# Minibinder variants against a bacterial response regulator

The target is a bacterial response regulator.

Target sequence: MKILIVEDEALLAMELESEVEEAGHEIVGVAAESKQALSLIEKSSPQFAFVDIQLLDGPTGIDVGRHLASRSIPYVFVSGNLKRIPEDFAGALGAIEKPYTMNGLQNALEFIDTIVNGEHQSVTAPPSLVLSPRLLAALSA

Starting binder sequence: HLTKEERLQEVIEKLEYLKEMTEQFPKNVERNMKELLDMMESGEPKEDVKAKAEYIVILIERFTALAAKRLRKILQEYEAIQ

Structure prediction before any mutation:
Amino acid sequence: MKILIVEDEALLAMELESEVEEAGHEIVGVAAESKQALSLIEKSSPQFAFVDIQLLDGPTGIDVGRHLASRSIPYVFVSGNLKRIPEDFAGALGAIEKPYTMNGLQNALEFIDTIVNGEHQSVTAPPSLVLSPRLLAALSA
Amino acid sequence: HLTKEERLQEVIEKLEYLKEMTEQFPKNVERNMKELLDMMESGEPKEDVKAKAEYIVILIERFTALAAKRLRKILQEYEAIQ
Repeated sequence: MKILIVEDEALLAMELESEVEEAGHEIVGVAAESKQALSLIEKSSPQFAFVDIQLLDGPTGIDVGRHLASRSIPYVFVSGNLKRIPEDFAGALGAIEKPYTMNGLQNALEFIDTIVNGEHQSVTAPPSLVLSPRLLAALSA
Repeated sequence: HLTKEERLQEVIEKLEYLKEMTEQFPKNVERNMKELLDMMESGEPKEDVKAKAEYIVILIERFTALAAKRLRKILQEYEAIQ
């Protein structure tokens, strides 16, 4: 997949980048603030994104997420506080809670790849990924 | 195989990215330090203050190690061109 990383913490951005590349995906960009993220969405047409709520320009990751959703681009939040996520998840597939393990991130990325690639499978979400209520209901039915 | 010029360009791009990350990282530490200070001033539980401080220590140690490792790898790739 072509993946956008929206994260303002340099360590976490570099760790996410390493895991995305090791899984065989392409990084189309790394954005630390909302304006940069919106520009990359327009220019690179990502297939998926990781989006932190807290960015250099404030808690603007929710706005980035709603923009991704308006373009039907699947994404997940990466957050230290899942309570800050709106009830509708702003259209996200789910969230990964910080701190995460590298195995947990890898497992979440494999699950996401399965869902995004449209394989209709009986798949179990890993513990490292909190599903949106909508996606959870769809998979549990 | 890449040409000599293409290999040099890849090395330069890796270094430019690492430079951007090393410029960003102090801002990340500063924000986390301010959060720690605010927690102390507001009287947050000592266990929470300790956990935040330990997180900042881990952040500094892990970034420093990762940045150094990436720079050494970039240098090795550069030297292999010559």

All structures and binding outcomes here are predictions from modelled complexes, not measurements.

Round 1. L59F replaces a leucine on the binder's second helix that rests against target Leu11. With L59F in place, the target is predicted to be engaged worse than by the starting sequence, which remains the working design. The variant has no reliable pose from which to read contacts, but a rigid aromatic ring may be too bulky here.

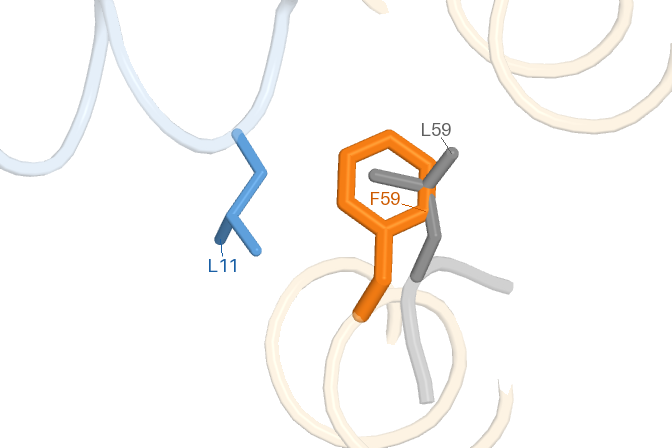
L59F beside target Leu11, with the old side chain in gray, the new one in orange and the target residue in blue. Dashes in these pictures mark polar contacts in a single prediction; the text follows the consensus of the predictions, so the two can differ.

Round 2. T64V changes a second-helix threonine that has no consistent contact with the target. Predicted binding holds, and the substitution is not kept. Valine makes no consistent contact either, which probably explains why trading a hydroxyl for a methyl matters little.

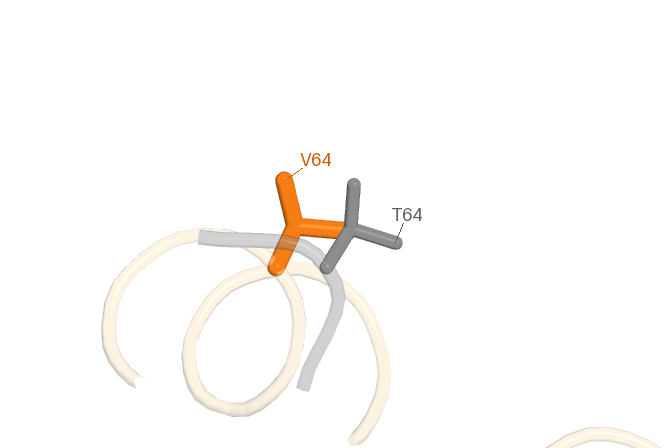
T64V, with no target residue near enough to be drawn.

Round 3. N28K alters the first helix, where Asn28 hydrogen-bonds to the backbone of target Asp8 and Ala10 and leans on Glu9. As long as N28K is included, the binder is expected to fall far short of the working design, so it is dropped. The variant cannot be placed with confidence. A positive charge might seem suited to this acidic loop, but lysine is longer than asparagine and probably cannot replace an amide that both donates and accepts hydrogen bonds.

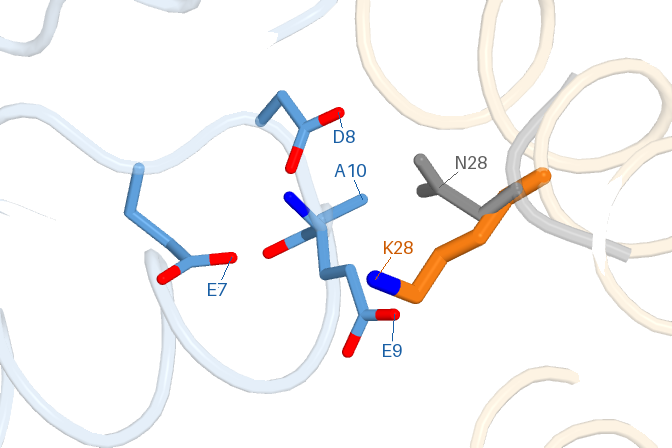
N28K laid onto the earlier design's pose, near target Glu7, Asp8, Glu9 and Ala10.

Round 4. N28R and L59M together replace that same backbone-binding asparagine and the leucine beside target Leu11. The computed binding call for the pair is a large loss, and neither is kept. No dependable pose emerges. The effects cannot be separated, though the resemblance to round 3 suggests that long, positive side chains fit poorly at binder position 28.

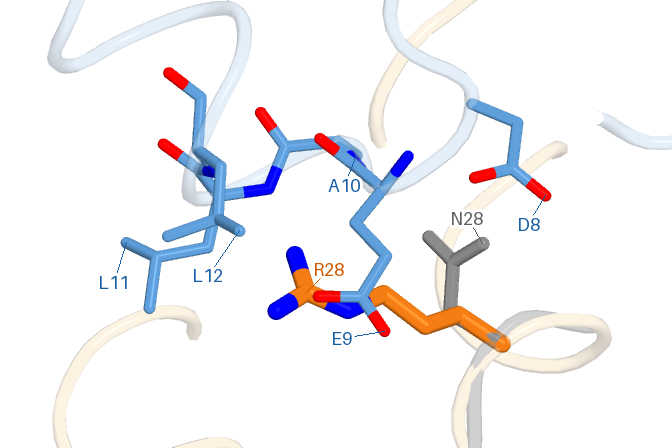
N28R laid onto the earlier design's pose, near target Asp8, Glu9, Ala10, Leu11 and Leu12.

Round 5. L66M swaps a second-helix leucine that lies against target Met14. Here the predicted call is that binding is flat, so Leu66 stays. The new methionine touches target Met14 and also reaches Glu15. Either hydrophobic side chain seems to cover this patch adequately, and the added contact brings no evident benefit.

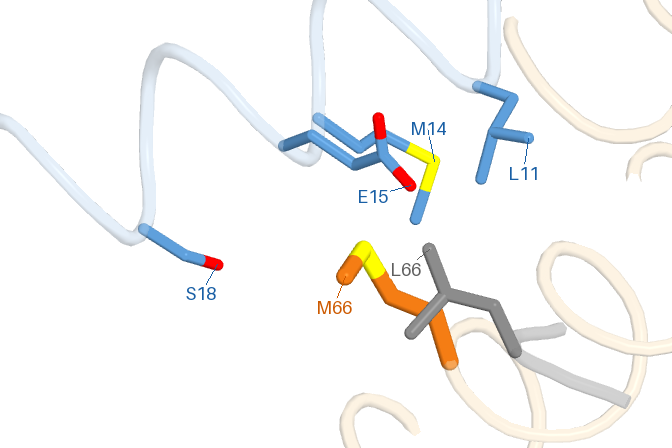
L66M with target Leu11, Met14, Glu15 and Ser18.

Round 6. L18I changes a first-helix leucine that only grazes target Met14. Following L18I, the target is expected to be bound about as well as by the working design, which is unchanged. Isoleucine also just brushes Met14, so the position is probably too peripheral for the shifted branch to matter.

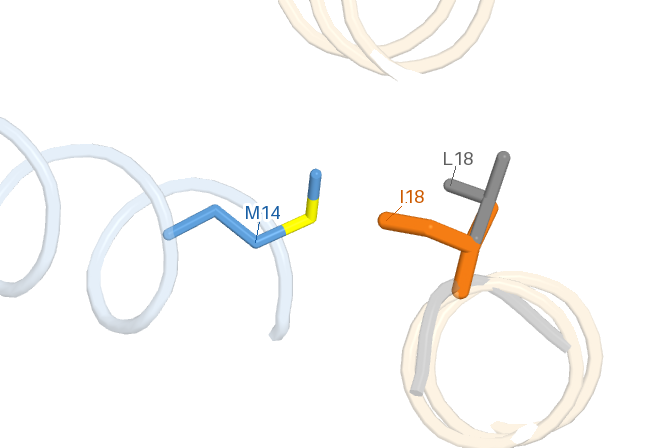
L18I with target Met14.

Round 7. F63M replaces the second-helix phenylalanine that sits against target Ala10, Leu11 and Met14. With F63M in place, modelled engagement is far worse than for the working design, and Phe63 stays. The variant's placement is uncertain. A broad, rigid ring likely fills this hydrophobic surface in a way that a slender, flexible chain cannot.

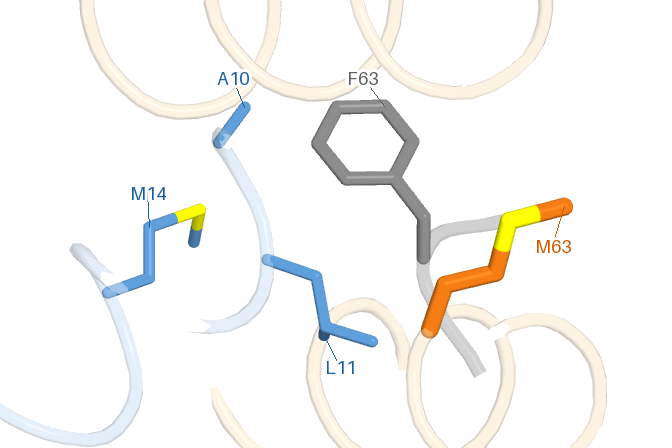
F63M with target Ala10, Leu11 and Met14.

Round 8. Y55H and F63M change two second-helix residues: Tyr55, which hydrogen-bonds to target Glu9, and the phenylalanine over target Ala10, Leu11 and Met14. The predicted consequence is that binding worsens greatly, and both are set aside. Again there is no trustworthy pose. F63M alone gives a large loss, so Y55H evidently offers no rescue, although its own effect is unknown.

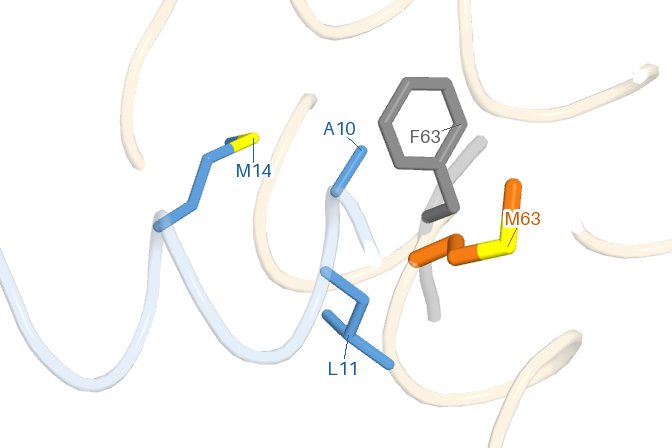
F63M, one substitution of this pair, with target Ala10, Leu11 and Met14.

Round 9. R31K and L59V replace a first-helix arginine that forms salt bridges with target Asp8 and Glu9, and the leucine against target Leu11. With both included, the binder is expected to track the working design closely, and neither is adopted. Val59 still meets Leu11, Lys31 only skims Asp8, and binder Gln24 loses its hydrogen bond to the Asp8 backbone. These polar contacts may contribute little, or the substitutions may offset each other.

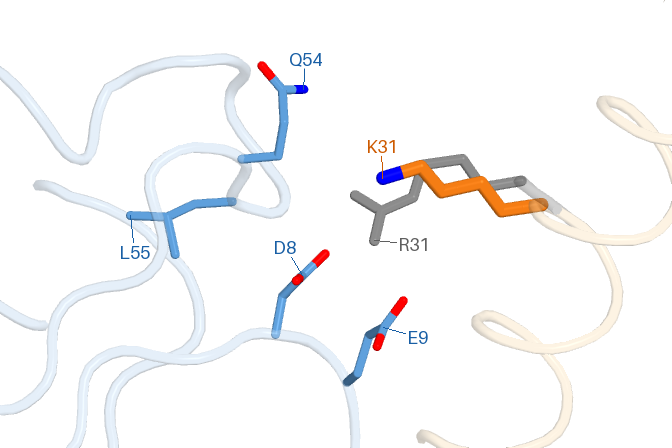
R31K with target Asp8, Glu9, Gln54 and Leu55.

Round 10. F25M changes a first-helix phenylalanine in marginal contact with target Ala10. The computed binding call is essentially no change, and Phe25 remains. Met25 has the same faint contact. Unlike Phe63, this ring seems to cover too little of the target to be missed.

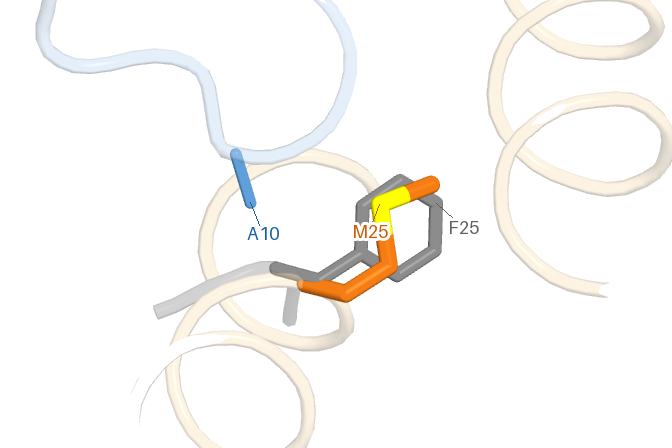
F25M with target Ala10.

Round 11. Y17H and I58D replace a first-helix tyrosine lying against target Met14 and Glu17, and a second-helix isoleucine with no lasting target contact. The call for the pair is that predicted binding is up, and this variant becomes the working design. His17 hydrogen-bonds to target Glu17 and nestles against it and Val30, while Asp58 stays out of steady contact. Elsewhere, binder Phe25 settles onto target Ala10, and binder Tyr55 loses its bond to target Glu9. A compact ring donating a hydrogen bond to a carboxylate is a plausible reason for the gain, but neither substitution is tested alone, so the credit belongs to the pair.

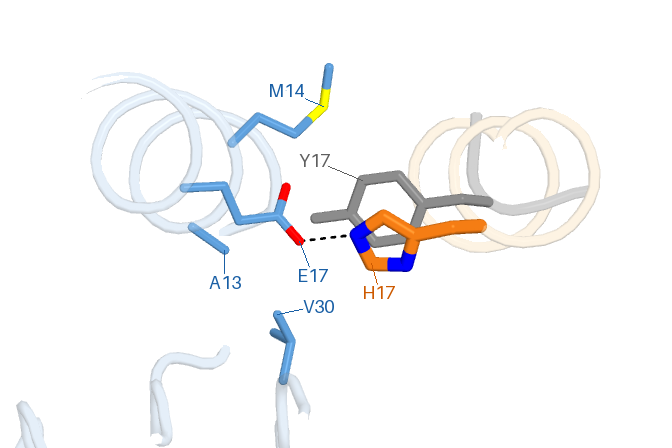
Y17H with target Ala13, Met14, Glu17 and Val30.

Round 12. N28D and F63Y alter the asparagine bonded to the backbone of target Asp8 and Ala10, and the ring covering target Ala10, Leu11 and Met14. Following these substitutions, the target is predicted to be bound worse than by the working design, so neither is kept. Asp28 retains the bond to Ala10 but loses the Asp8 and Glu9 contacts, while Tyr63 keeps the ring's partners. Binder Leu18 now meets target Met14, but Gln24 loses its bond to target Asp8 and Phe25 leaves target Ala10. Aspartate lacks the amide's donor and brings negative charge to an acidic loop, and the tyrosine hydroxyl may be awkward on a nonpolar patch. Either could explain the loss.

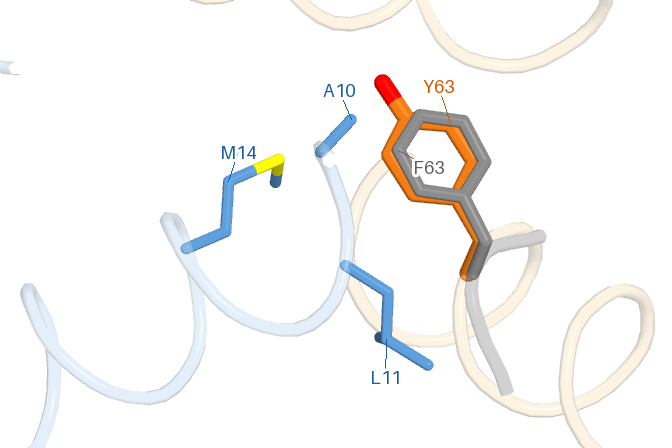
F63Y with target Ala10, Leu11 and Met14.

Round 13. F63M, now in the design carrying His17 and Asp58, again removes the ring from target Ala10, Leu11 and Met14. With it in place, the target is predicted to be engaged far worse, and the working design stands. Met63 scarcely reaches Leu11. Binder Met21 picks up target Val30 and Phe25 picks up target Met14, while Gln24 loses hold of target Asp8 and Ala10. This suggests that the first helix shifts on the target when the ring is absent.

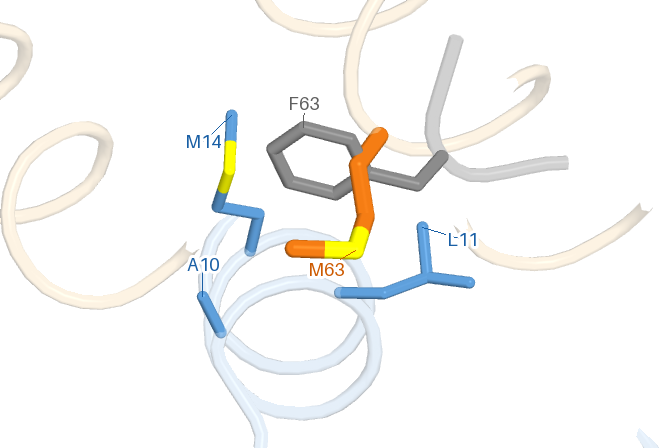
F63M beside target Ala10, Leu11 and Met14.

Round 14. E44A, at a binder loop glutamate with no regular target contact, is combined with F63M at the same hydrophobic patch. Computed binding worsens sharply, and both are dropped. Ala44 remains out of contact, and Met63 rests only on target Leu11. Binder Met21, Gln24 and Phe25 change contacts as in round 13, and Asn28 also stops leaning on target Glu9. The missing ring is probably enough to account for the result.

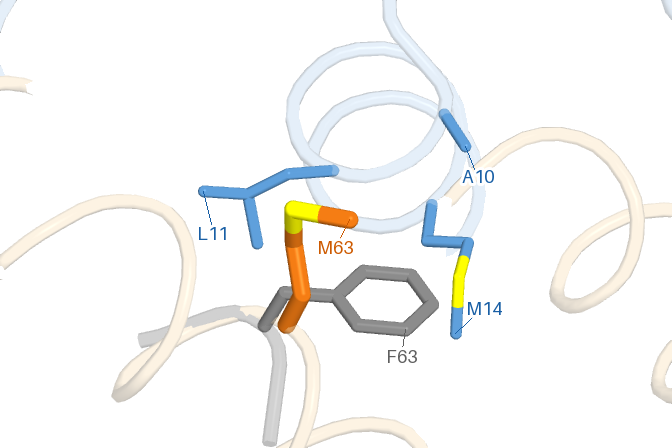
F63M in this double variant, with target Ala10, Leu11 and Met14.

Round 15. Q24L replaces the first-helix glutamine that hydrogen-bonds to the backbone of target Asp8 and touches Ala10. As long as Q24L is included, the binder is expected to outbind the working design, and the substitution is carried forward. Leu24 gives up the hydrogen bond but fits against target Ala10, Ala32 and Leu56. Burying this nonpolar surface is likely worth more than the polar contact it replaces.

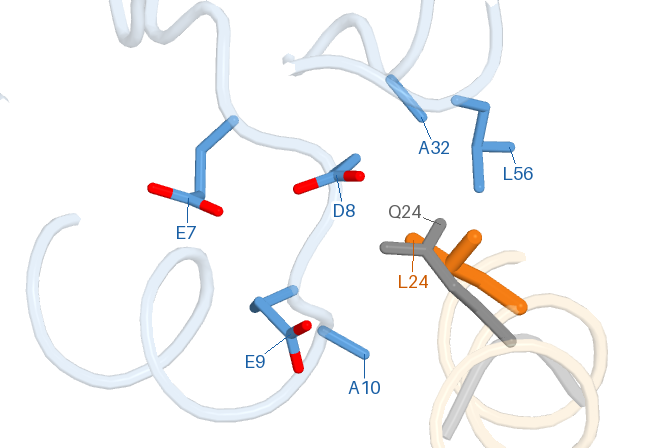
Q24L with target Glu7, Asp8, Glu9, Ala10, Ala32 and Leu56.

Round 16. R70L changes a second-helix arginine that forms a salt bridge with target Glu17, hydrogen-bonds to Ser18 and the Met14 backbone, and lies along Met14. The predicted binding call is a loss, so Arg70 stays. Leu70 makes only glancing contact with target Met14, presumably because it lacks the reach, charge and hydrogen-bond donors this site favors.

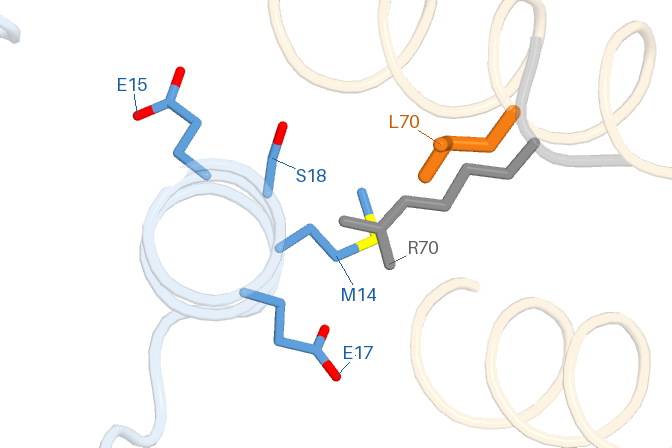
R70L with target Met14, Glu15, Glu17 and Ser18.

The best design overall is the round 15 variant, carrying Y17H, Q24L and I58D. It is predicted to bind far better than the starting design, and its interface is modelled with confidence.

Final binder sequence: HLTKEERLQEVIEKLEHLKEMTELFPKNVERNMKELLDMMESGEPKEDVKAKAEYIVDLIERFTALAAKRLRKILQEYEAIQ

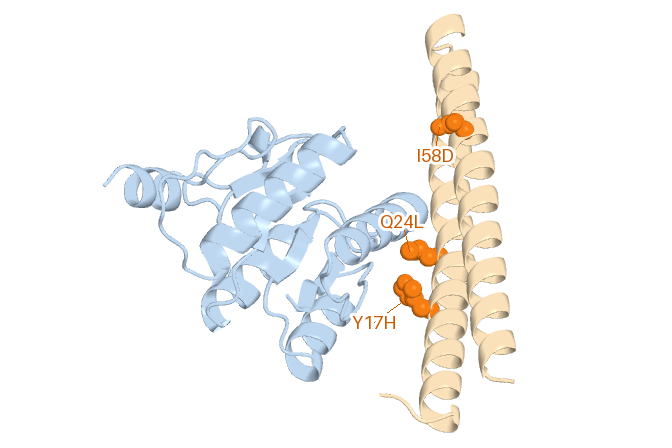
The final complex, with the target in pale blue, the binder in pale orange and the side chains that differ from the start as orange spheres.

The predictions favor a binder that covers the target's hydrophobic patch of Ala10, Leu11 and Met14 with a phenylalanine at position 63, supported by Met21, Phe25, Leu59 and Leu66. Leucine at binder position 24 extends that cover to target Ala32 and Leu56. Methionine appears tolerated at 25 and 66, as does valine at 59, at least alongside R31K.

Around this patch, the models favor well-matched polar side chains, above all asparagine at 28 for the backbone of target Asp8 and Ala10, and arginine at 70 for target Met14, Glu17 and Ser18. Histidine at 17, facing target Glu17 and Val30, is favored in combination with Asp58. Binder Arg31 and Arg62 pair with the target's acidic side chains, though the former appears replaceable by lysine in the one pairing tried and the latter is untested.

The predictions argue most strongly against methionine at 63 and long, positive side chains at 28, and also against phenylalanine at 59, leucine at 70, and N28D combined with F63Y.